# A minibinder against a CopC domain: mutations at the interface

The surface this binder covers is mostly a patch of β-strands, where hydrophobic side chains lie among arginines and a loop carries acidic residues. The target is a CopC domain-containing protein from Caulobacterales, and the binder is a helical design of 66 residues. All the structures here, and every gain, loss or tie in binding, are computed rather than measured.

Target sequence: MPIKIKTQRTGRAVLMSVGLLCASFAMAQAHTMERAVSIASNAVLQTAPETFTVSYVHPARFGSVQLRTATGETVPIRYQPPANATTTFTIPLPKLAPDSYRLTWRVIAEDGHVMTGNVTFTIARR

Starting binder: GEEFPPQLSKEGRKYLDAFVEVMQRTDDPDRAAEAYASFIARNDPDVDPKELLRELRAYFRRLYAQ

The two are predicted to dock like this:
Amino acid sequence: MPIKIKTQRTGRAVLMSVGLLCASFAMAQAHTMERAVSIASNAVLQTAPETFTVSYVHPARFGSVQLRTATGETVPIRYQPPANATTTFTIPLPKLAPDSYRLTWRVIAEDGHVMTGNVTFTIARR
Amino acid sequence: GEEFPPQLSKEGRKYLDAFVEVMQRTDDPDRAAEAYASFIARNDPDVDPKELLRELRAYFRRLYAQ
């Protein structure tokens, strides 16, 4: 997490960066409840979705996303995120076989704090 | 309105951009810490990179563990 401290100016990057990262981590706890997702956690879907969308009240920068199967196998995602802060991230998903999945993502608010989310979902066998 | 200031100084945005790039480049917390420590050391020559790296490793390990 970058220096967020509104750029504390006393100037030695080591102490400022670490202190800022810790403070911003605490602020991230306050902001994670303000999001909407296109796949609800614990959803059971009859058709594999082509995308996952998450939206936030305030603009954020995209950090990372990982998708794993129930046995922990990583499923690659190819996503080219927006260059600038935005409120909505639409992540393309690979073709998903029937299985249970956990999707974890991280975005960074414009003040530097990180917001982490996850959902689990199942694609039903027919 | 905004509940928190969304704007950083030009210097703060430089560090934020580097942090975002590091997170997008790797999901390994130790590699992320090394990359961000290298960025900081290039931009502040008075920094001791060994001490910085120790703190950043702890941070990225917590972050990536959720």
């Amino acid at each position: 997490m970058p220096i967020k401290i509104k750029t504390q100016r006393t100037g030695r990057a080591v102490l400022m960066s670490v202190g800022l990262l810790c403070a911003s981590f605490a602020m991230a706890q306050a902001h994670t409840m303000e999001r909407a997702v296109s796949i609800a956690s614990n959803a059971v879907l009859q058709t594999a979705p082509e995308t996952f969308t998450v939206s936030y009240v305030h603009p954020a920068r995209f950090g990372s996303v990982q998708l794993r199967t129930a046995t922990g196998e990583t499923v690659p995602i190819r996503y080219q995120p927006p260059a600038n802060a935005t409120t909505t991230f639409t992540i393309p998903l690979p073709k998903l076989a029937p299985d249970s999945y956990r999707l974890t993502w991280r975005v960074i608010a414009e003040d530097g704090h990180v917001m982490t989310g996850n959902v689990t979902f199942t694609i039903a066998r027919r | 309105g905004e509940e928190f200031p969304p704007q950083l100084s030009k210097e703060g945005r430089k560090y934020l951009d580097a942090f975002v790039e590091v997170m997008q480049r790797t999901d390994d917390p130790d590699r992320a810490a090394e990359a961000y420590a290298s960025f900081i050391a290039r931009n502040d020559p008075d920094v001791d990179p060994k001490e910085l790296l120790r703190e950043l490793r702890a941070y990225f390990r917590r972050l990536y563990a959720q």

In the starting model, the binder's helix 2 lies across the target's R61, G63, I108 and V114, while the end of helix 4 reaches R106. The binder also touches a hydrophobic stretch near the target's N-terminus. Each variant is built on the best design so far and compared with it.

## F4→M

Predicted affinity after F4→M stands above that of the starting design. The binder's F4, in the N-terminal loop, packs against the target's H31 and H58, whereas the more flexible methionine makes no lasting contact and the binder shifts. The contacts don't explain the gain, though the ring is evidently dispensable. M4 is carried forward.

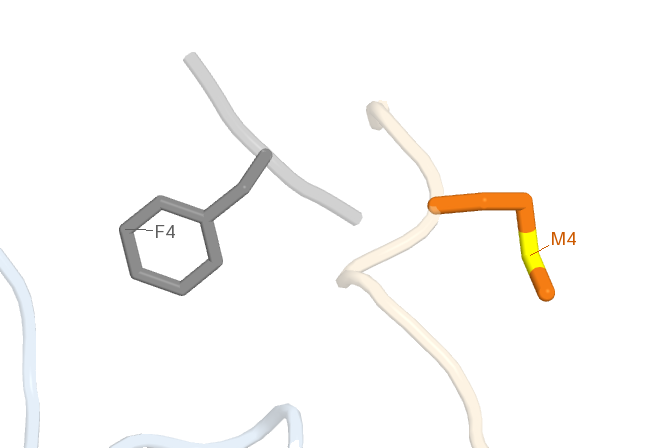
F4→M, with the old side chain in gray and the new one in orange; target residues, blue in these close-ups, are too distant to appear here. Here and below, any dashes link polar atoms that lie close in one sampled model; the discussion ignores those that don't recur across predictions.

## L63→W

The computed verdict on L63→W is greatly reduced binding. Near the end of helix 4, L63 rests against the target's R106 and V114 and hydrogen-bonds to R106 through its backbone. With tryptophan, the binder cannot be placed with confidence. I suspect the indole is too bulky for a spot that leucine fits closely.

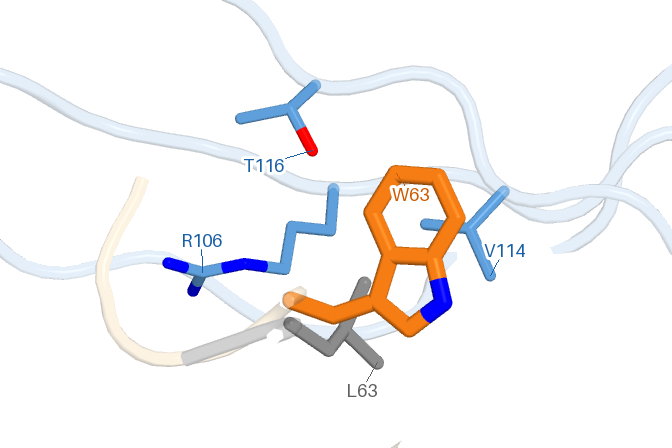
L63→W beside the target's R106, V114 and T116.

## V20→N

V20→N leaves predicted affinity sharply diminished. V20, on helix 2, sits against the target's R61 and I108, and the asparagine variant has no reliable docking position. An amide needs hydrogen-bond partners, so it is probably costly to bury between an isoleucine and the aliphatic stem of an arginine.

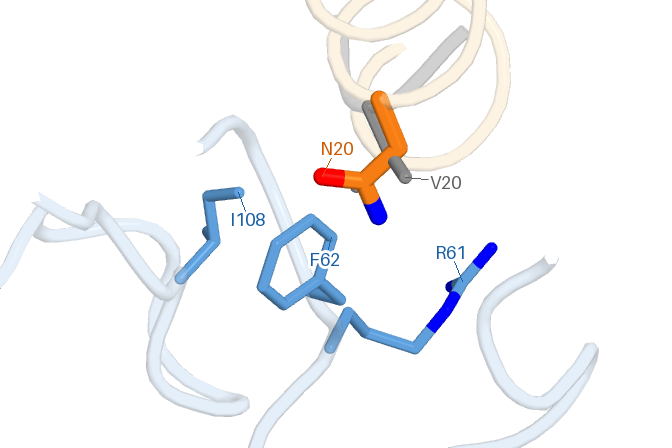
V20→N with the target's R61, F62 and I108.

## Q24→F

The modelled effect of Q24→F on binding is a large reduction. One turn further along helix 2, Q24 hydrogen-bonds to the backbone of the target's F62 and lies against G63. Phenylalanine gives up both and touches P81 instead, with the binder repositioned. A ring cannot replace the amide's bond to the strand, and the new packing apparently fails to compensate.

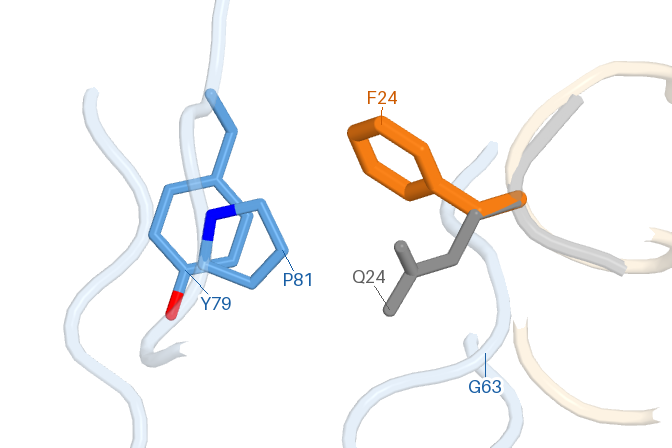
Q24→F near the target's G63, Y79 and P81.

## L16→A/D17→N

L16→A/D17→N is predicted to reduce affinity severely. In the best design so far, L16 on helix 2 only grazes the target's R61, I108, E110 and G112, while its neighbour D17 forms a salt bridge with R61. The double mutation trims the leucine and removes the charge, and no trustworthy complex emerges. Losing the salt bridge is a plausible cause, but this variant cannot separate the two changes.

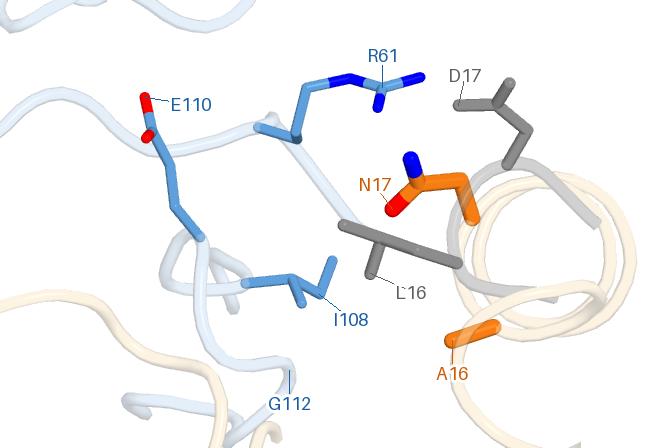
L16→A/D17→N with the target's R61, I108, E110 and G112.

## M23→L

Binding after M23→L is expected to be much weaker. M23 extends from helix 2 to the target's G63, R106 and I108. Leucine keeps G63 and I108 but loses R106, and the binding position changes. The two side chains are similarly hydrophobic, so the likely difference is methionine's longer, unbranched reach.

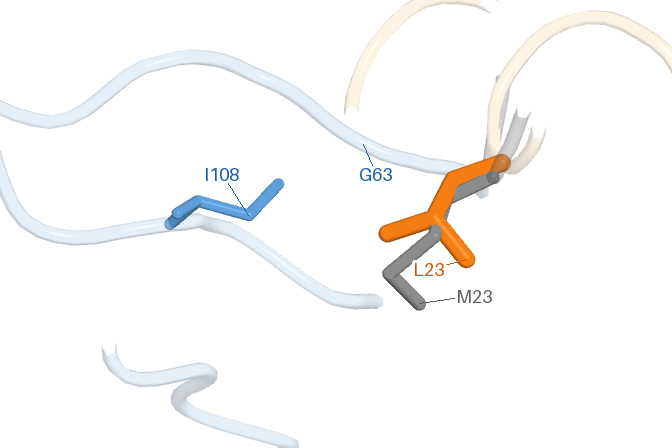
M23→L against the target's G63 and I108.

## Q7→E/L63→V

Predicted affinity after Q7→E/L63→V falls far below that of the best design so far. Q7, in helix 1, has no stable contact with the target, while L63 holds R106 and V114. The model finds no convincing arrangement for this variant. Shortening an interface leucine is the more obvious suspect, though the added negative charge may also contribute.

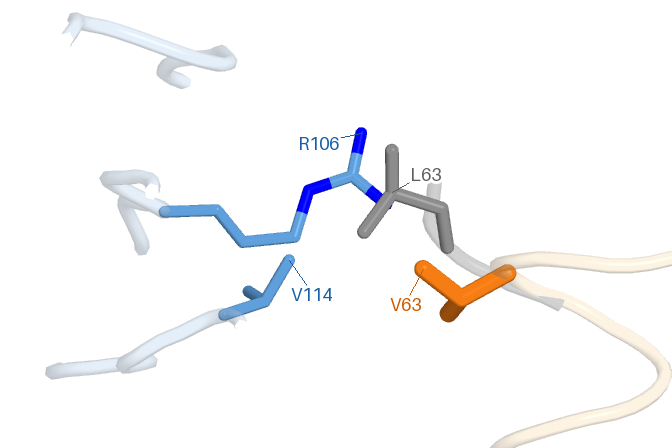
The L63→V mutation beside the target's R106 and V114.

## M23→W

For M23→W, the computed verdict is a steep loss of binding. Methionine lies across the target's G63, R106 and I108, but with tryptophan the binder's placement becomes uncertain. Glycine leaves a shallow space on the strand that may admit a slender chain but not a rigid indole. Taken with the leucine result, this suggests that shape matters here as well as hydrophobicity.

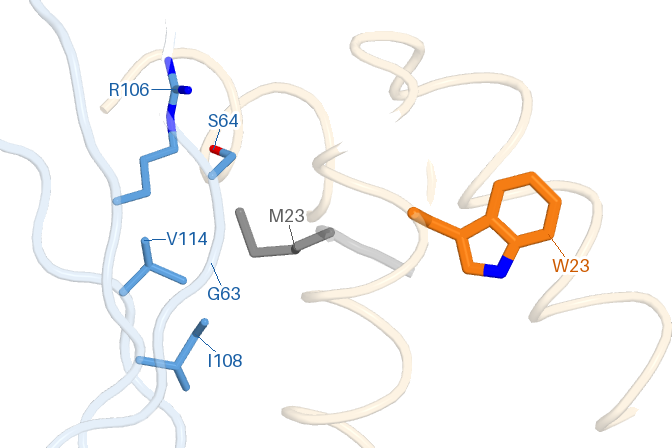
M23→W among the target's G63, S64, R106, I108 and V114.

## D27→E

D27→E comes out with diminished affinity in the prediction. D27, in the loop after helix 2, hydrogen-bonds to the target's Q66. The longer glutamate instead bonds to S64 and forms a salt bridge with R106, as the binder moves. That looks like a good trade, and the contacts don't account for the loss. Perhaps it disturbs an arginine that M23 and L63 already lean on.

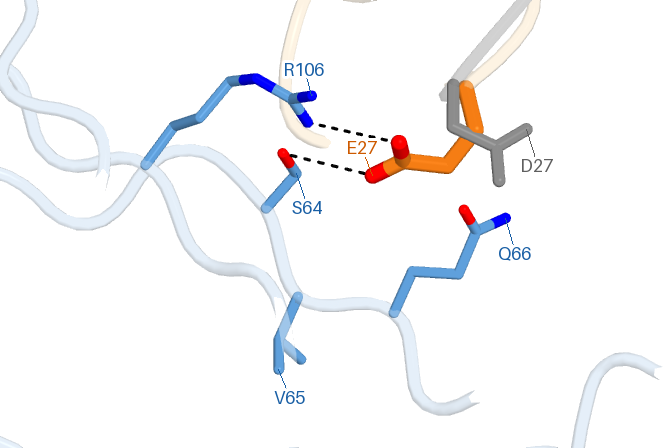
D27→E with the target's S64, V65, Q66 and R106.

## F19→L/V20→A

The modelled effect of F19→L/V20→A on binding is an improvement. Both helix 2 side chains shrink. Position 19 keeps the target's I108 but releases V114, and position 20 keeps R61 but releases I108. As the binder resettles, its L16 gains packing on R61, and its Q24 exchanges packing on G63 for P81.

Smaller nonpolar residues may let the helix sit more comfortably on the strands, and both are good helix formers. Neither can be credited alone, and both are carried forward with M4.

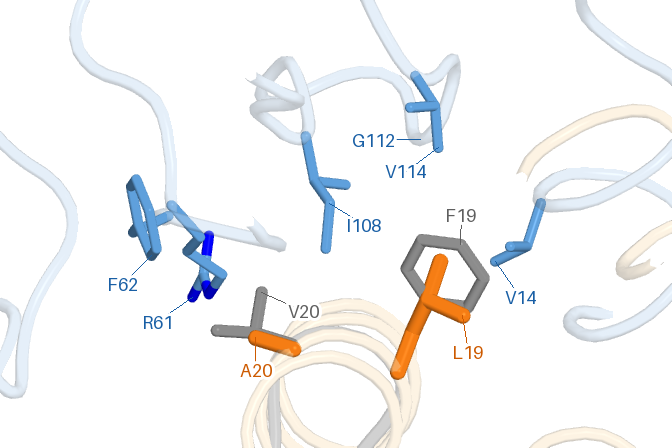
F19→L/V20→A facing the target's R61, I108 and V114.

## L19→F/A65→V

L19→F/A65→V is predicted to reduce affinity greatly. The restored phenylalanine regains the target's V114 alongside I108. At the binder's C-terminal end, A65 brushes R106, whereas valine has no persistent contact. In the shifted complex, the binder's Y59 picks up the target's L20, and Y64 loses its backbone hydrogen bond to R106. Either mutation could be responsible, but recovering V114 does not ensure a better prediction.

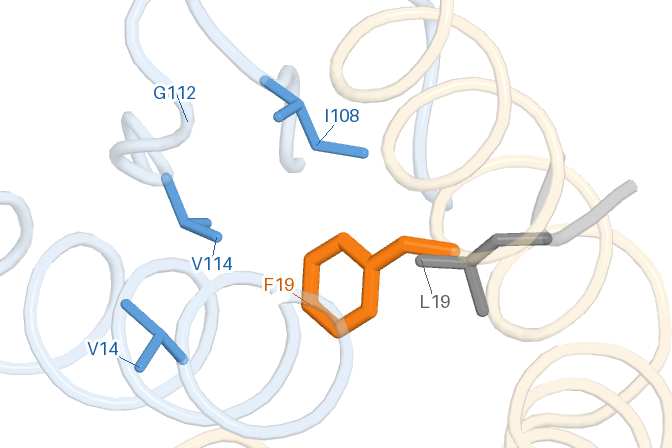
The L19→F mutation near the target's V14, I108, G112 and V114.

## L19→I

Binding after L19→I is computed to be far weaker. L19 sits on the target's I108, and its isomer yields no dependable model of the complex. Volume is unchanged, so the likely culprit is isoleucine's β-branch, which crowds the helix backbone and presents a different shape to the target.

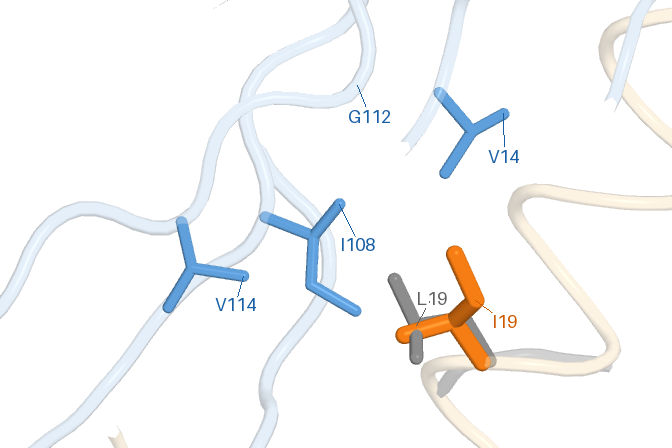
L19→I near the target's V14, I108, G112 and V114.

## R13→Y/Y15→Q

Predicted affinity after R13→Y/Y15→Q stands well below that of the best design so far. The binder's R13, in helix 1, lies close to the like-charged R61 of the target, and Y15, in the following loop, makes no regular contact. Removing a repulsion might seem helpful, yet the variant cannot be docked confidently. The contacts offer no explanation, and either residue might support the binder's own fold.

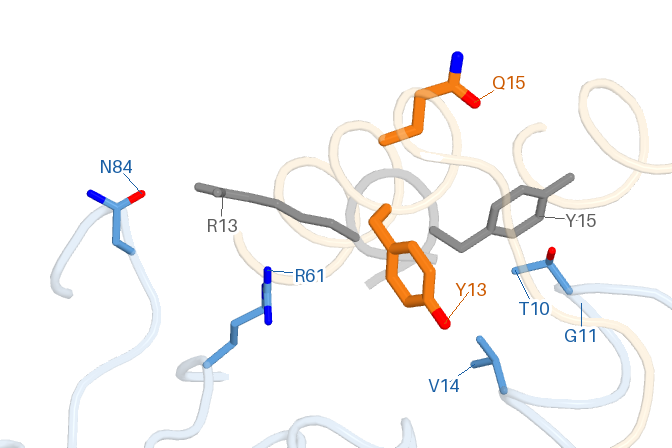
R13→Y/Y15→Q with the target's T10, G11, V14, R61 and N84.

## E51→A

The computed verdict on E51→A is essentially unchanged binding. At this position in helix 4, neither glutamate nor alanine engages the target consistently. Although the binder moves, the charge seems to matter little. The mutation is not carried forward.

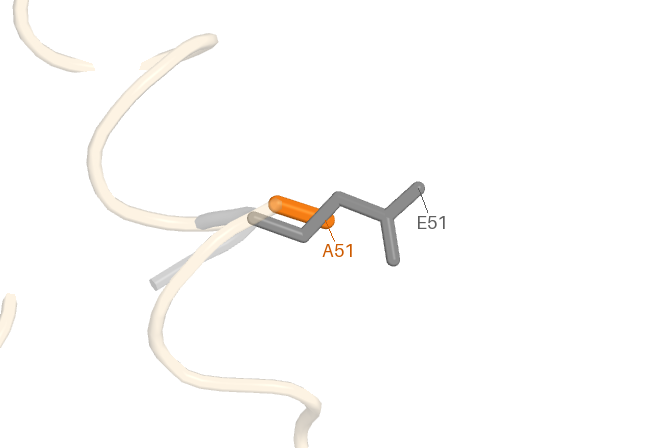
E51→A, with no target residue near enough to be drawn.

## L16→M/D44→Y

L16→M/D44→Y leaves modelled affinity heavily diminished. L16 now lies against the target's R61 and E110; methionine retains R61 but swaps E110 for I108. The binder's loop residue D44 has no firm contact at this stage, and tyrosine there reaches the target's V14. The new hydrophobic contacts may draw the binder into a poorer orientation, but the loss cannot be assigned to either mutation.

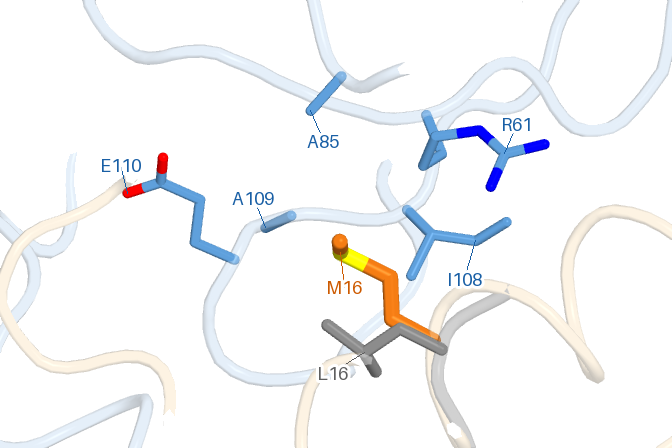
The L16→M mutation among the target's R61, I108 and E110.

## D17→V

The predicted effect of D17→V on binding is a large reduction. Valine still touches the target's R61 but cannot form the salt bridge. The binder shifts, and its Y15 meets the target's M16. This single mutation supports what the earlier asparagine variant suggested: R61 appears to need a negative partner here, and packing is no substitute.

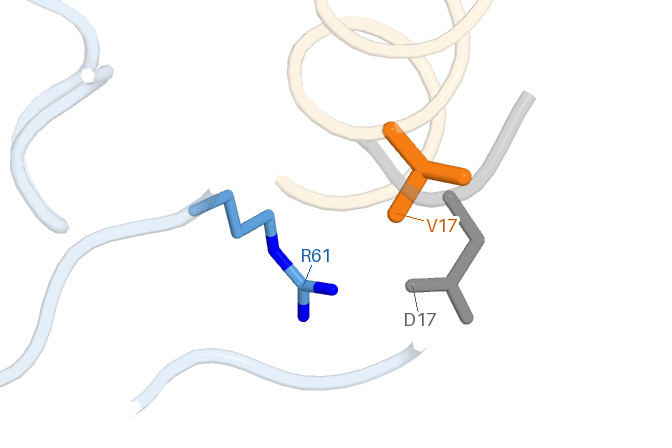
D17→V next to the target's R61.

## L63→V

L63→V, this time on its own, is predicted to reduce affinity. The backbone hydrogen bond to the target's R106 survives a shift in position, but the side-chain packing on R106 and V114 disappears. Valine seems too short where tryptophan seemed too large. The drop is milder than with Q7→E/L63→V, though that variant had a different parent.

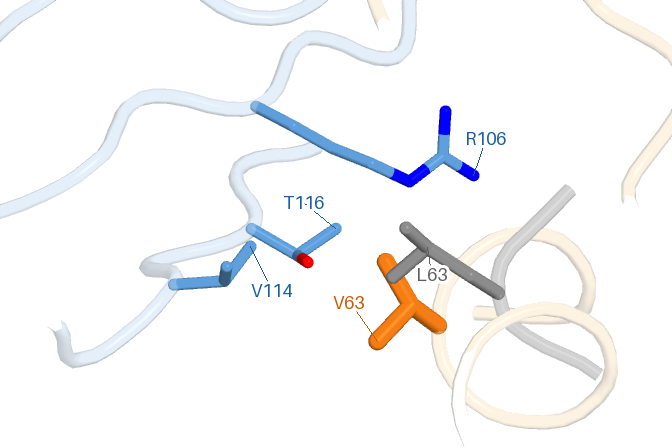
L63→V beside the target's R106, V114 and T116.

## E11→F

Binding after E11→F is expected to be stronger. Neither side chain at this helix 1 position holds onto the target, so the effect is probably indirect, perhaps through the binder's own packing. In the adjusted complex, the binder's E2 makes a backbone-to-backbone hydrogen bond with the target's V114, R13 settles against D111, and L16 gains I108. The binder's Y64 loses its backbone bond to R106, which is evidently not essential. F11 is kept.

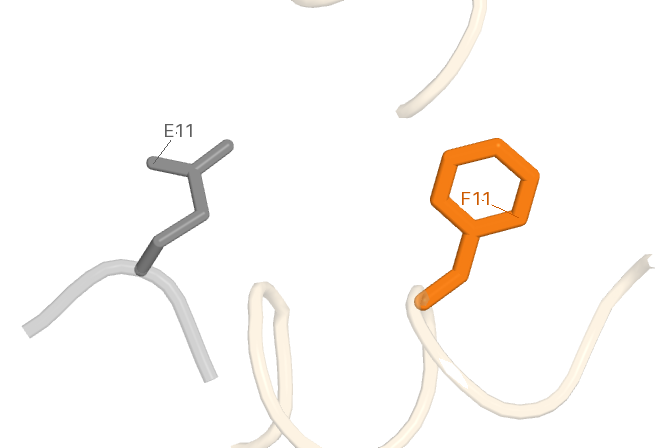
E11→F, with no target residue within drawing range.

## The resulting design

The best design overall carries F4→M/E11→F/F19→L/V20→A. Its predicted binding is far better than that of the starting design, and its interface is modelled with confidence.

Final sequence: GEEMPPQLSKFGRKYLDALAEVMQRTDDPDRAAEAYASFIARNDPDVDPKELLRELRAYFRRLYAQ

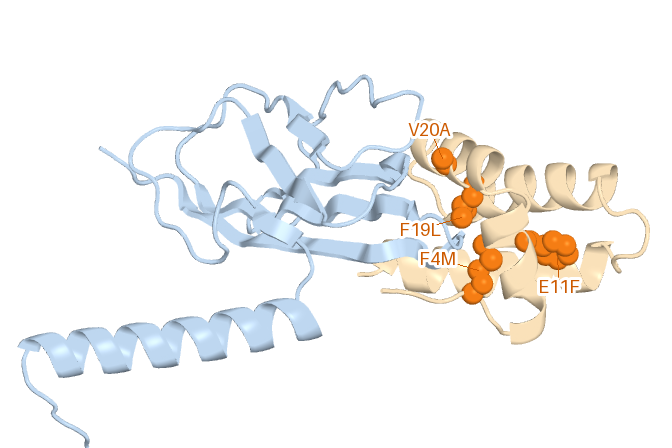
The final complex, with the target in pale blue, the binder in pale orange and the mutated side chains as orange spheres.

## What this target wants

The predictions favor a helix laid across the target's R61, G63 and I108, with moderately sized nonpolar residues facing the strands. On the binder, that means leucine at 16 and 19, alanine at 20 (tested only together with L19), and a long, flexible methionine at 23 spanning G63, R106, I108 and V114. From helix 4, a leucine at 63 covers R106 and V114.

They also favor specific polar partners: D17 for the target's R61, Q24 for the backbone of F62, and aspartate over glutamate at 27. The binder's ends add hydrogen bonds, from E2 to V114 and from Q66 to T116, though neither residue was mutated. Positions without steady contact can matter too, as M4 and F11 show.

The models argue against tryptophan at 23 or 63, β-branched residues at 19 or 63, leucine at 23, asparagine at 20, and hydrophobic replacements for D17 or Q24. An extra contact is not reliably a gain here, and preserving the fit of these central side chains appears to count for more.